# A minibinder against a DsrE family protein

Target, a DsrE family protein: MELLIIVKSSACNCVSHNTVKYIVQKAYEEKLNIKGIFFRYDATSITSVEMEKRSDLYGIQKTYTDLYEKYKIPMYVCGGDLQEKGISVESIEKSFTLSGNAELSMMISSCDKVLEL

Starting binder: MNFLEFSDNPKQRALGILAVAAIAKLILKPKSKKKTYVRAEDIDEEEVLKFAKEHGIDVDELEEQAKSMSYDEAMEKAIEILDELLEKERQ

Modelled complex:
Amino acid sequence: MELLIIVKSSACNCVSHNTVKYIVQKAYEEKLNIKGIFFRYDATSITSVEMEKRSDLYGIQKTYTDLYEKYKIPMYVCGGDLQEKGISVESIEKSFTLSGNAELSMMISSCDKVLEL
Amino acid sequence: MNFLEFSDNPKQRALGILAVAAIAKLILKPKSKKKTYVRAEDIDEEEVLKFAKEHGIDVDELEEQAKSMSYDEAMEKAIEILDELLEKERQ
């Protein structure tokens, strides 16, 4: 059984991101596999070290990089959305992997559970 | 807008606490069925109240508690509710 988490909320929506954190922690306690966390739309700003320097991301980038370090959850960011928002792919923090809509579609198809927030 | 922004209004905050717990329960339930696709923005008040009734959660009491909750306390309450429901499900 696999879970895909699609994050689209901006960094200032702390409840959404803390809900992800809690679900990840509980999924590991319940031995549920997480396919990955996919960042798109406004959430793509969370993945950029340049955006972290220029604006308040409310500690949310660290929230996700800590999850990556602890649980080794694959984390992906939509390259098309980065380009649309003018965010440099070179500024993406090392825990995140450049991805796109084709890969997202395949992940959705392969997972038993999908959460968008 | 969805409940995952924790309003300053006590009733809306109580519904937000319940929405967090409900979403988490739907996602963490490993053996329920075929594919589950949840968009947080699609969860409405009716679904949240149905969840509360199904699990015996007193919404009026939660609303009263929410009047004095910080953001962190509201999040902790959502976690507490979920933990109780997951434990109950295993019995």

All structures and outcomes here are computed predictions, with no experimental measurement behind them.

## The strand and its neighbours

The first design makes the binder mutations p.Leu4Ile, p.Thr36Tyr, p.Ala40Tyr and p.Arg90Tyr. It ranks far worse than the starting binder, which remains the parent, the best design so far. Binder positions 36 and 40 keep their backbone pairing with the target. Binder residue 4 leaves target Val15 and Leu117 for Asn13, and residue 90 loses its salt bridge to target Glu30. No single mutation can be blamed.

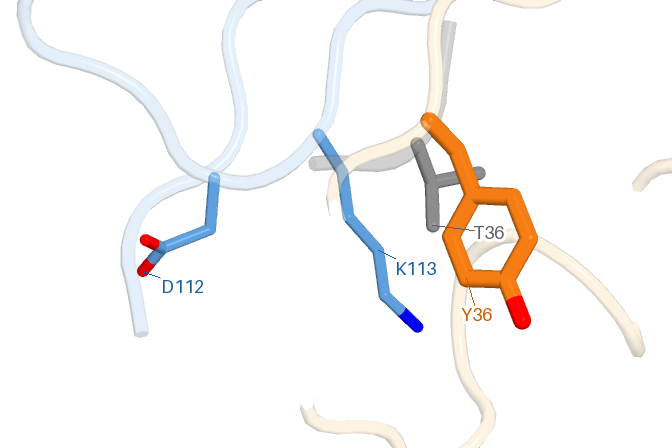
Binder p.Thr36Tyr, old side chain gray and new one orange, with target Asp112 and Lys113 in blue. Dashes in these pictures mark polar contacts in a single prediction; only those that persist from model to model count as bonds in the text.

With p.Glu5Gln and p.Arg39Lys, the design ranks about level with the parent, so neither is kept. Binder residue 5 still only grazes the target. Binder Lys39 rests against target Glu116 without arginine's salt bridge, suggesting that this charge pair is dispensable.

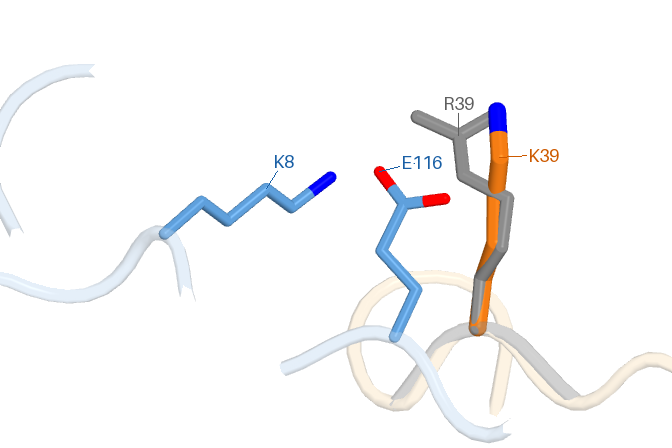
Binder p.Arg39Lys with target Lys8 and Glu116.

Combining p.Glu5Pro and p.Ile27Phe leaves the rank about the same, and the parent stays. Binder Phe27 reaches beyond target Leu3 and Leu115 to residues including Ile5 and Ile23. However, binder residues 26, 27 and 29 lose backbone hydrogen bonds to target Lys113, which may offset the wider nonpolar contact.

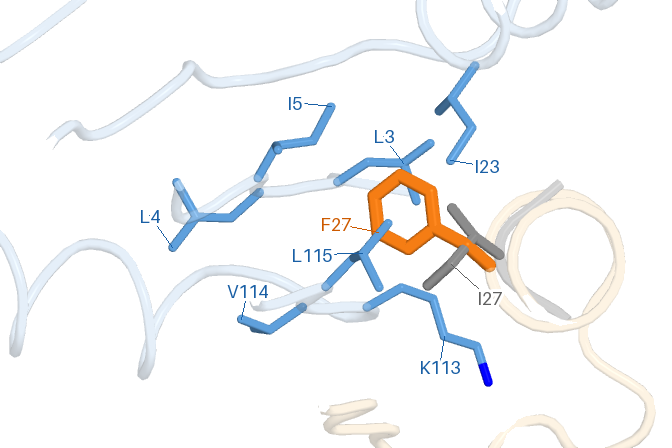
Binder p.Ile27Phe among target residues including Leu3, Ile5, Ile23, Lys113 and Leu115.

The design with p.Pro30Gln, p.Val38Ile, p.Arg39Tyr and p.Tyr71Phe is about as likely to bind as the parent, by the model, and is set aside. Binder Ile38 preserves the strand pairing. Binder Phe71, lacking a hydroxyl, gives up hydrogen bonds to target Cys14, Val15 and Asn18, and the salt bridge to target Glu116 also goes, at no evident net cost.

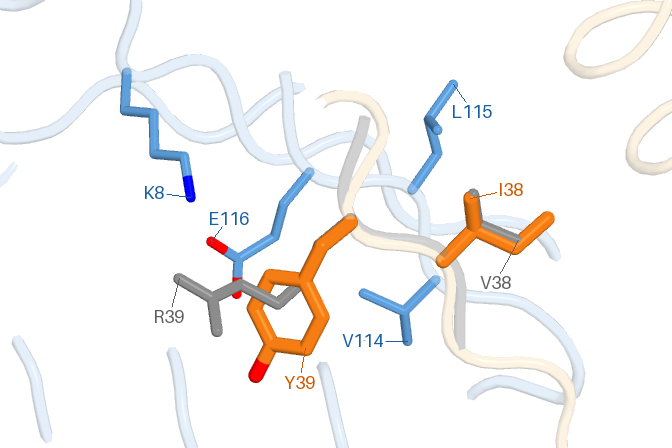
Binder p.Val38Ile and p.Arg39Tyr with target Lys8, Val114, Leu115 and Glu116.

The pair p.Lys31Arg and p.Glu41Ile makes little difference to the rank and is dropped. Binder residue 31 has no lasting target contact in either form. Binder Ile41 cannot replace glutamate's salt bridge to target Lys8, so that interaction also seems optional.

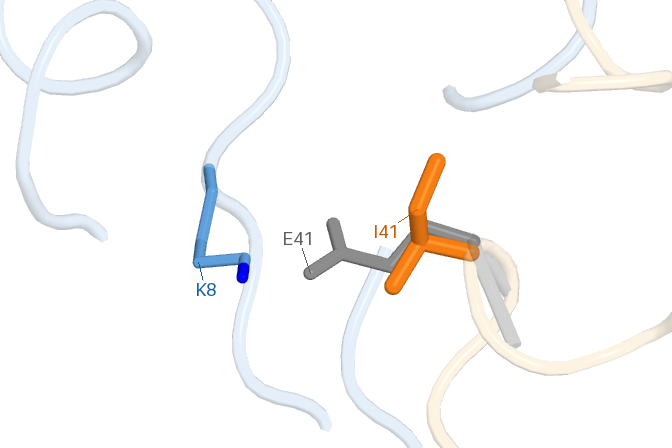
Binder p.Glu41Ile with target Lys8.

Introducing p.Phe6Tyr and p.Arg39Asp gives roughly a tie, leaving the parent in place. Binder Tyr6 only brushes target Val15. Binder Asp39 forms a salt bridge with target Lys8 but sits near the negative target Glu116, so attraction and repulsion may cancel.

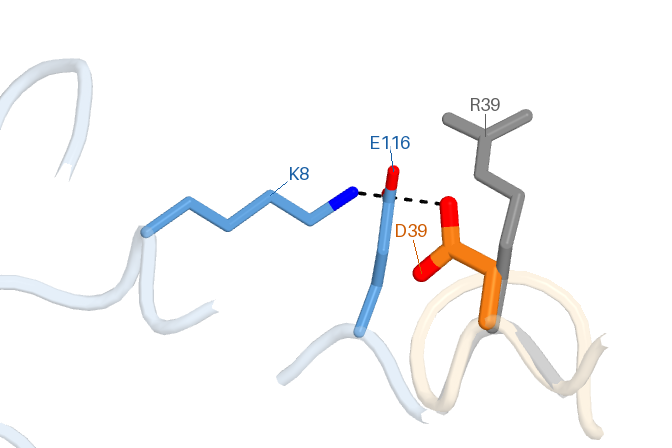
Binder p.Arg39Asp with target Lys8 and Glu116.

A design carrying p.Glu5Arg, p.Lys29Glu, p.Val38Ile and p.Arg90Met ranks much like the parent and is not adopted. Binder residues 29 and 38 hydrogen-bond through their backbones, which probably explains their tolerance. Binder Met90 loses contact with target Glu30, so the salt bridge there does not appear essential.

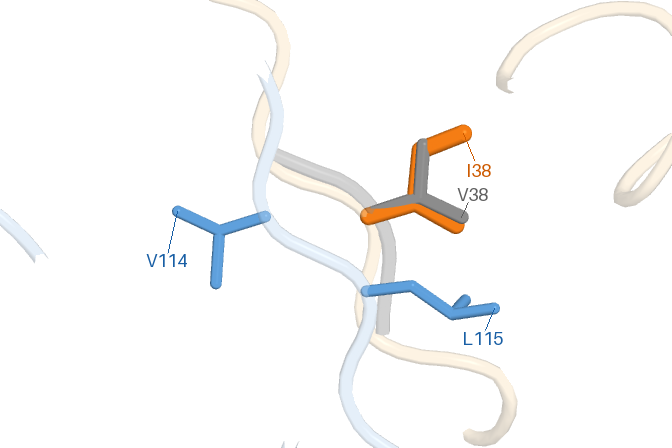
Binder p.Val38Ile with target Val114 and Leu115.

After p.Leu4Ala and p.Ile27Glu, the rank is essentially unchanged, and the parent stands. Binder Ala4 trades side-chain contact with target Val15 and Leu117 for a backbone hydrogen bond to Val15. Binder Glu27 loses its backbone bond to target Lys113 but still lies against target Leu3 and Leu115, perhaps through its nonpolar stem.

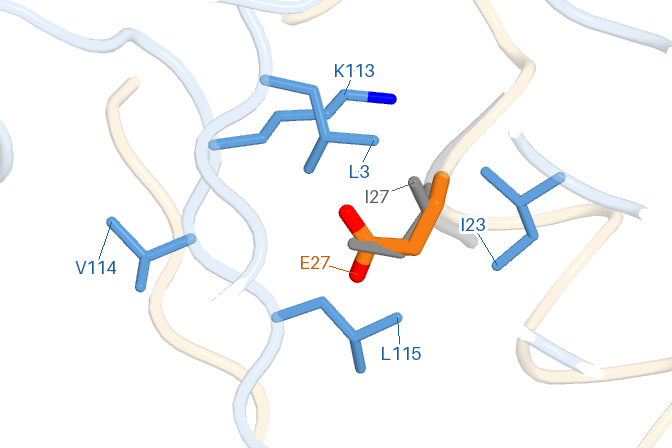
Binder p.Ile27Glu with target Leu3, Ile23 and Lys113 to Leu115.

The mutations p.Glu5Leu and p.Tyr37His rank on a par with the parent and are not retained. Like tyrosine, binder His37 touches target Val114 and hydrogen-bonds to target Glu116, so a smaller polar ring seems able to do the same job. Binder Leu5 makes no steady contact.

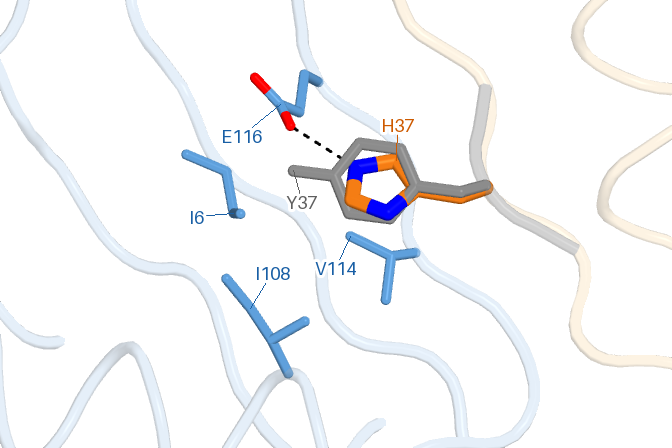
Binder p.Tyr37His with target Ile6, Ile108, Val114 and Glu116.

With p.Ala40Met and p.Arg90His, the design ranks worse and is discarded. Binder Met40 keeps alanine's contacts with target Glu116 and Leu117, while binder His90 loses the salt bridge to target Glu30. Since methionine at 90 was tolerated, suspicion falls on bulk at binder position 40, where tyrosine also accompanied a drop. The contacts at 40 do not show why.

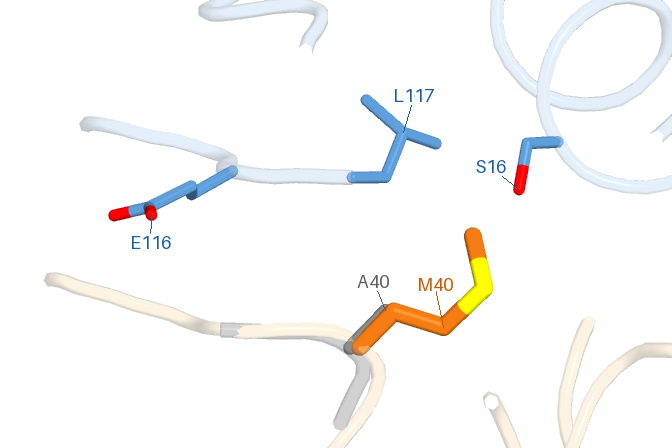
Binder p.Ala40Met with target Ser16, Glu116 and Leu117.

## The face of the target helix

The design with p.Ala24Gly and p.Ile79Phe ranks better and becomes the parent. In binder helix 4, Phe79 keeps the contact with target Tyr22 and extends to target Thr19, while binder Met75 gains target Val15. In binder helix 1, Gly24 largely withdraws from target Ile23. The aromatic ring plausibly covers this helical surface more fully, perhaps with glycine making room, but neither mutation is tested alone.

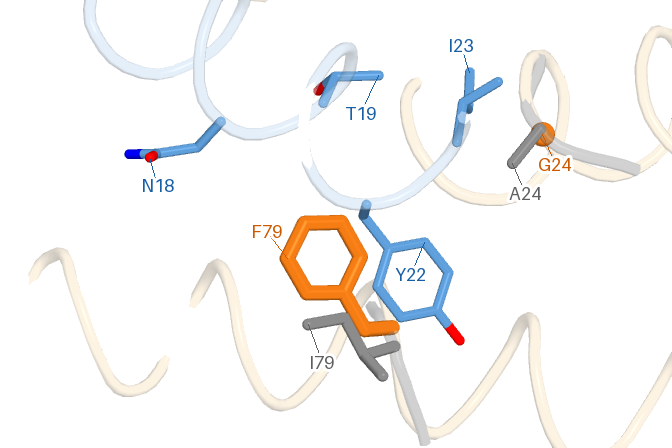
Binder p.Ile79Phe and p.Ala24Gly with target Asn18, Thr19, Tyr22 and Ile23.

Together, p.Gly24Met, p.Leu28Asp, p.Tyr71Met and p.Phe79Ile make binding less likely, by the model, and are rejected. Binder Asp28 loses leucine's contacts with target Lys26 and Ala27 and brings a negative charge near target Glu30. Binder Ile79 no longer reaches target Thr19, and binder Met71 lacks tyrosine's hydrogen bonds. Binder Met24 meets target Tyr22 and Ile23, apparently without compensating.

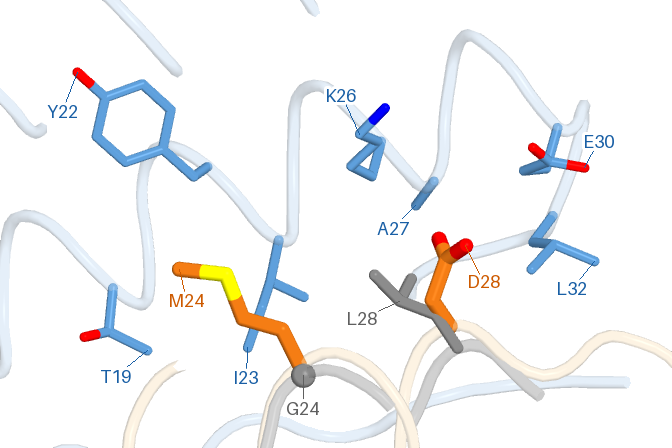
Binder p.Leu28Asp and p.Gly24Met with target residues including Tyr22, Ile23, Lys26, Ala27 and Glu30.

Pairing p.Lys35Arg with p.Tyr71Ser hardly moves the rank, so the parent stays. Binder Arg35 preserves the hydrogen bonds to the backbone of target Ile108 and Cys111. Binder Ser71 loses tyrosine's contacts with target Cys14, Val15 and Asn18, which suggests that even this well-connected side chain contributes little.

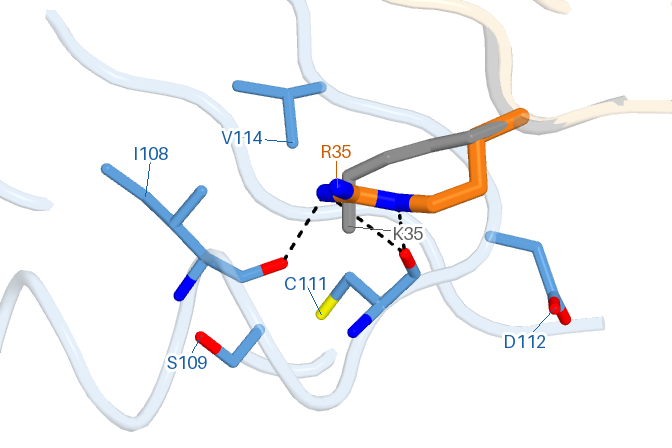
Binder p.Lys35Arg with target residues including Ile108, Ser109 and Cys111.

## The loops and helix flanks

The combination of p.Asp8Gly, p.Lys25Tyr, p.Lys31Gly and p.Lys53Glu is more likely to bind, by the model, and is carried forward as the parent. Binder positions 8, 25 and 53 have no steady target contact before or after. Binder Lys31, which in the outgoing parent touches target Met1 and forms a salt bridge with target Asp112, becomes a glycine that scarcely meets the target. Elsewhere, binder Leu28 gains target Ile23, and binder Asp83 settles against target Tyr22. The benefit may be indirect, as the mutated residues' contacts do not explain it.

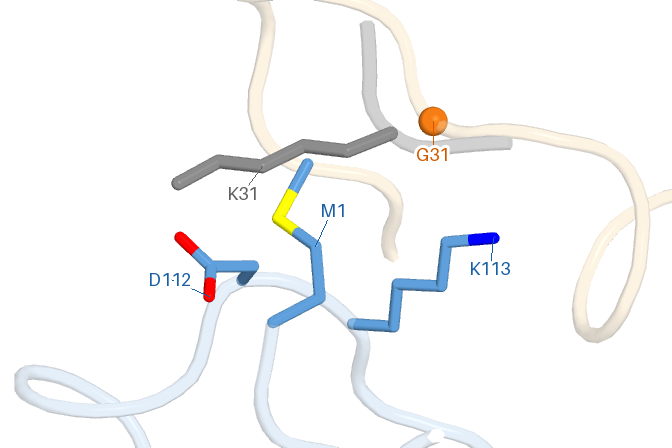
Binder p.Lys31Gly with target Met1, Asp112 and Lys113.

A design with p.Tyr37Lys, p.Leu82Phe, p.Leu86Ile and p.Arg90Gln ranks worse and is not kept. Binder Lys37 loses the hydrogen bond to target Glu116 and most contact with target Val114. Binder Phe82 adds target Lys26, while binder Gln90 lets go of target Glu30. Because histidine at 37 preserved both contacts and rank, losing the ring is a plausible cause.

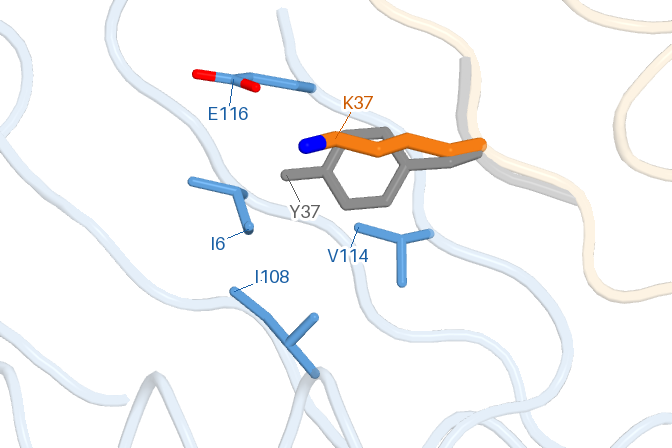
Binder p.Tyr37Lys with target Ile6, Ile108, Val114 and Glu116.

The set p.Ile23Val, p.Leu28Asp, p.Ser32Trp and p.Phe79Ile ranks far worse, and the parent is retained. Binder Val23 still meets target Leu115, and binder Trp32 gains target Met1 and Lys113. But binder Asp28 loses target Ala27 and sets a charge against the nonpolar target Ile23. Binder Ile79 loses target Thr19, while binder Leu82 and Asp83 lose interactions with target Tyr22. Both designs combining Asp28 with Ile79 fall, hinting that coverage of this target helix matters.

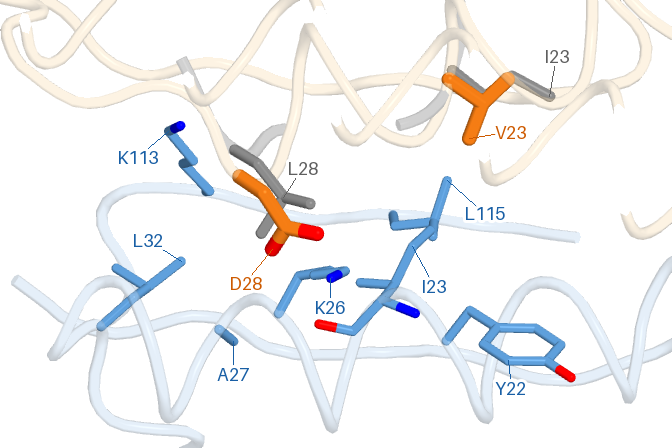
Binder p.Leu28Asp and p.Ile23Val with target residues including Ile23, Lys26, Ala27 and Leu115.

With p.Ser32Asp and p.Lys35Arg, binding is about as likely as before, by the model, and neither is adopted. Binder residue 32 loses only a glancing contact with target Met1. Binder Arg35 reproduces lysine's hydrogen bonds to target Ile108 and Cys111, consistent with either donor suiting these backbone carbonyls.

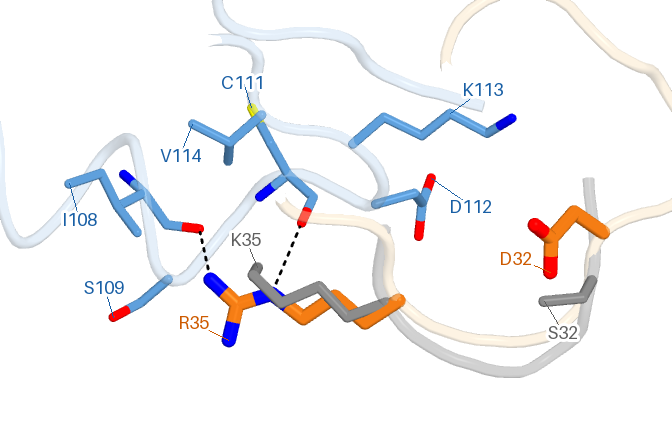
Binder p.Lys35Arg and p.Ser32Asp with target residues including Ile108, Cys111, Asp112 and Lys113.

The mutations p.Met1Gln and p.Lys34Ser leave the rank about where it was and are not taken up. Binder residue 1 stays clear of the target and binder Ser34 only skims target Asp112, so the interface scarcely changes.

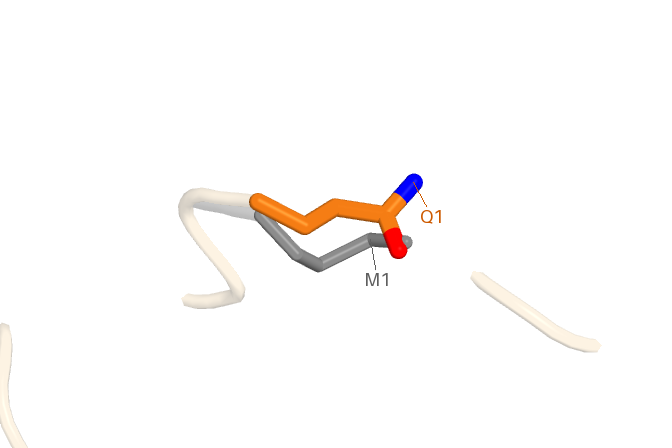
Binder p.Met1Gln, with no target residue near enough to be drawn.

The design bearing p.Ile23Gln, p.Leu26Trp, p.Lys29Tyr and p.Arg90Leu ranks worse and is dropped. The polar binder Gln23 makes only faint contact with target Leu115, which isoleucine covered. Binder Trp26 and Tyr29 hydrogen-bond through their backbones to target Lys113, but binder Ile27 and Lys35 lose their hydrogen bonds, and the salt bridge to target Glu30 disappears. Poorer nonpolar contact at binder position 23 may contribute, though it is not isolated.

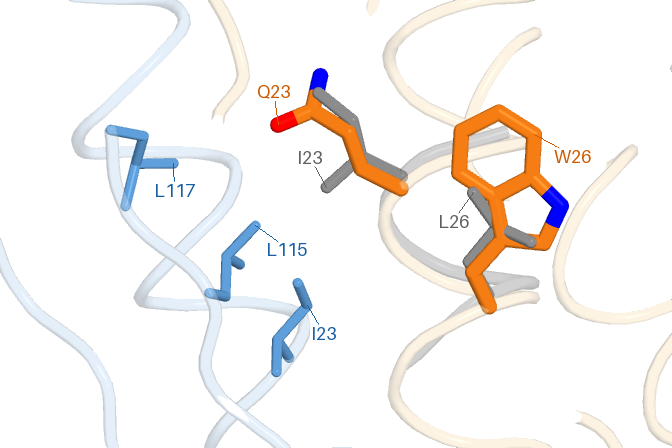
Binder p.Ile23Gln and p.Leu26Trp with target Ile23, Leu115 and Leu117.

## The whole interface

The best design overall carries p.Asp8Gly, p.Ala24Gly, p.Lys25Tyr, p.Lys31Gly, p.Lys53Glu and p.Ile79Phe. It ranks better than the start, and its interface is predicted with confidence.

Final binder: MNFLEFSGNPKQRALGILAVAAIGYLILKPGSKKKTYVRAEDIDEEEVLKFAEEHGIDVDELEEQAKSMSYDEAMEKAFEILDELLEKERQ

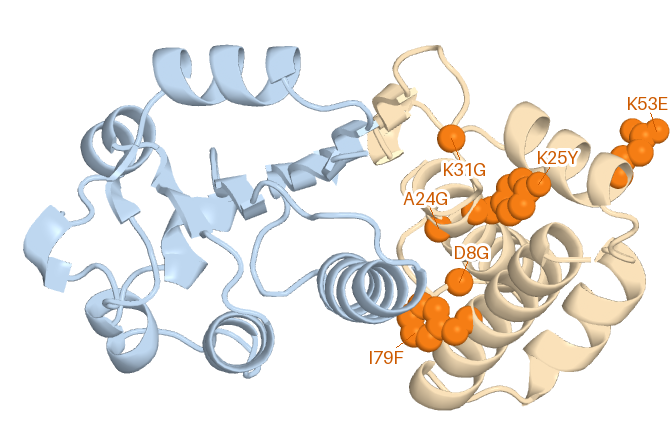
The final complex, target pale blue and binder pale orange, with side chains that differ from the start as orange spheres.

The predictions favor a binder strand whose residues 36, 38 and 40 pair with the target backbone from Asp112 to Glu116. Along it, they prefer a hydrogen-bonding ring, tyrosine or histidine, at 37 and a small alanine at 40. Valine or isoleucine serves at binder position 38, and lysine or arginine at 35.

They also favor nonpolar cover from the binder's helices: Ile23 against target Leu115, Leu28 against target Ile23 and Ala27, and Phe79, accompanied by Gly24, against target Thr19 and Tyr22. The salt bridges from binder positions 39, 41 and 90 and the contacts of binder Tyr71 each appear expendable, although most designs replacing Arg90 rank worse.

The binder changes that the predictions disfavor are aspartate at 28 with isoleucine at 79, bulk at 40, lysine at 37 and glutamine at 23. Each of these warnings is inferred from designs with several mutations.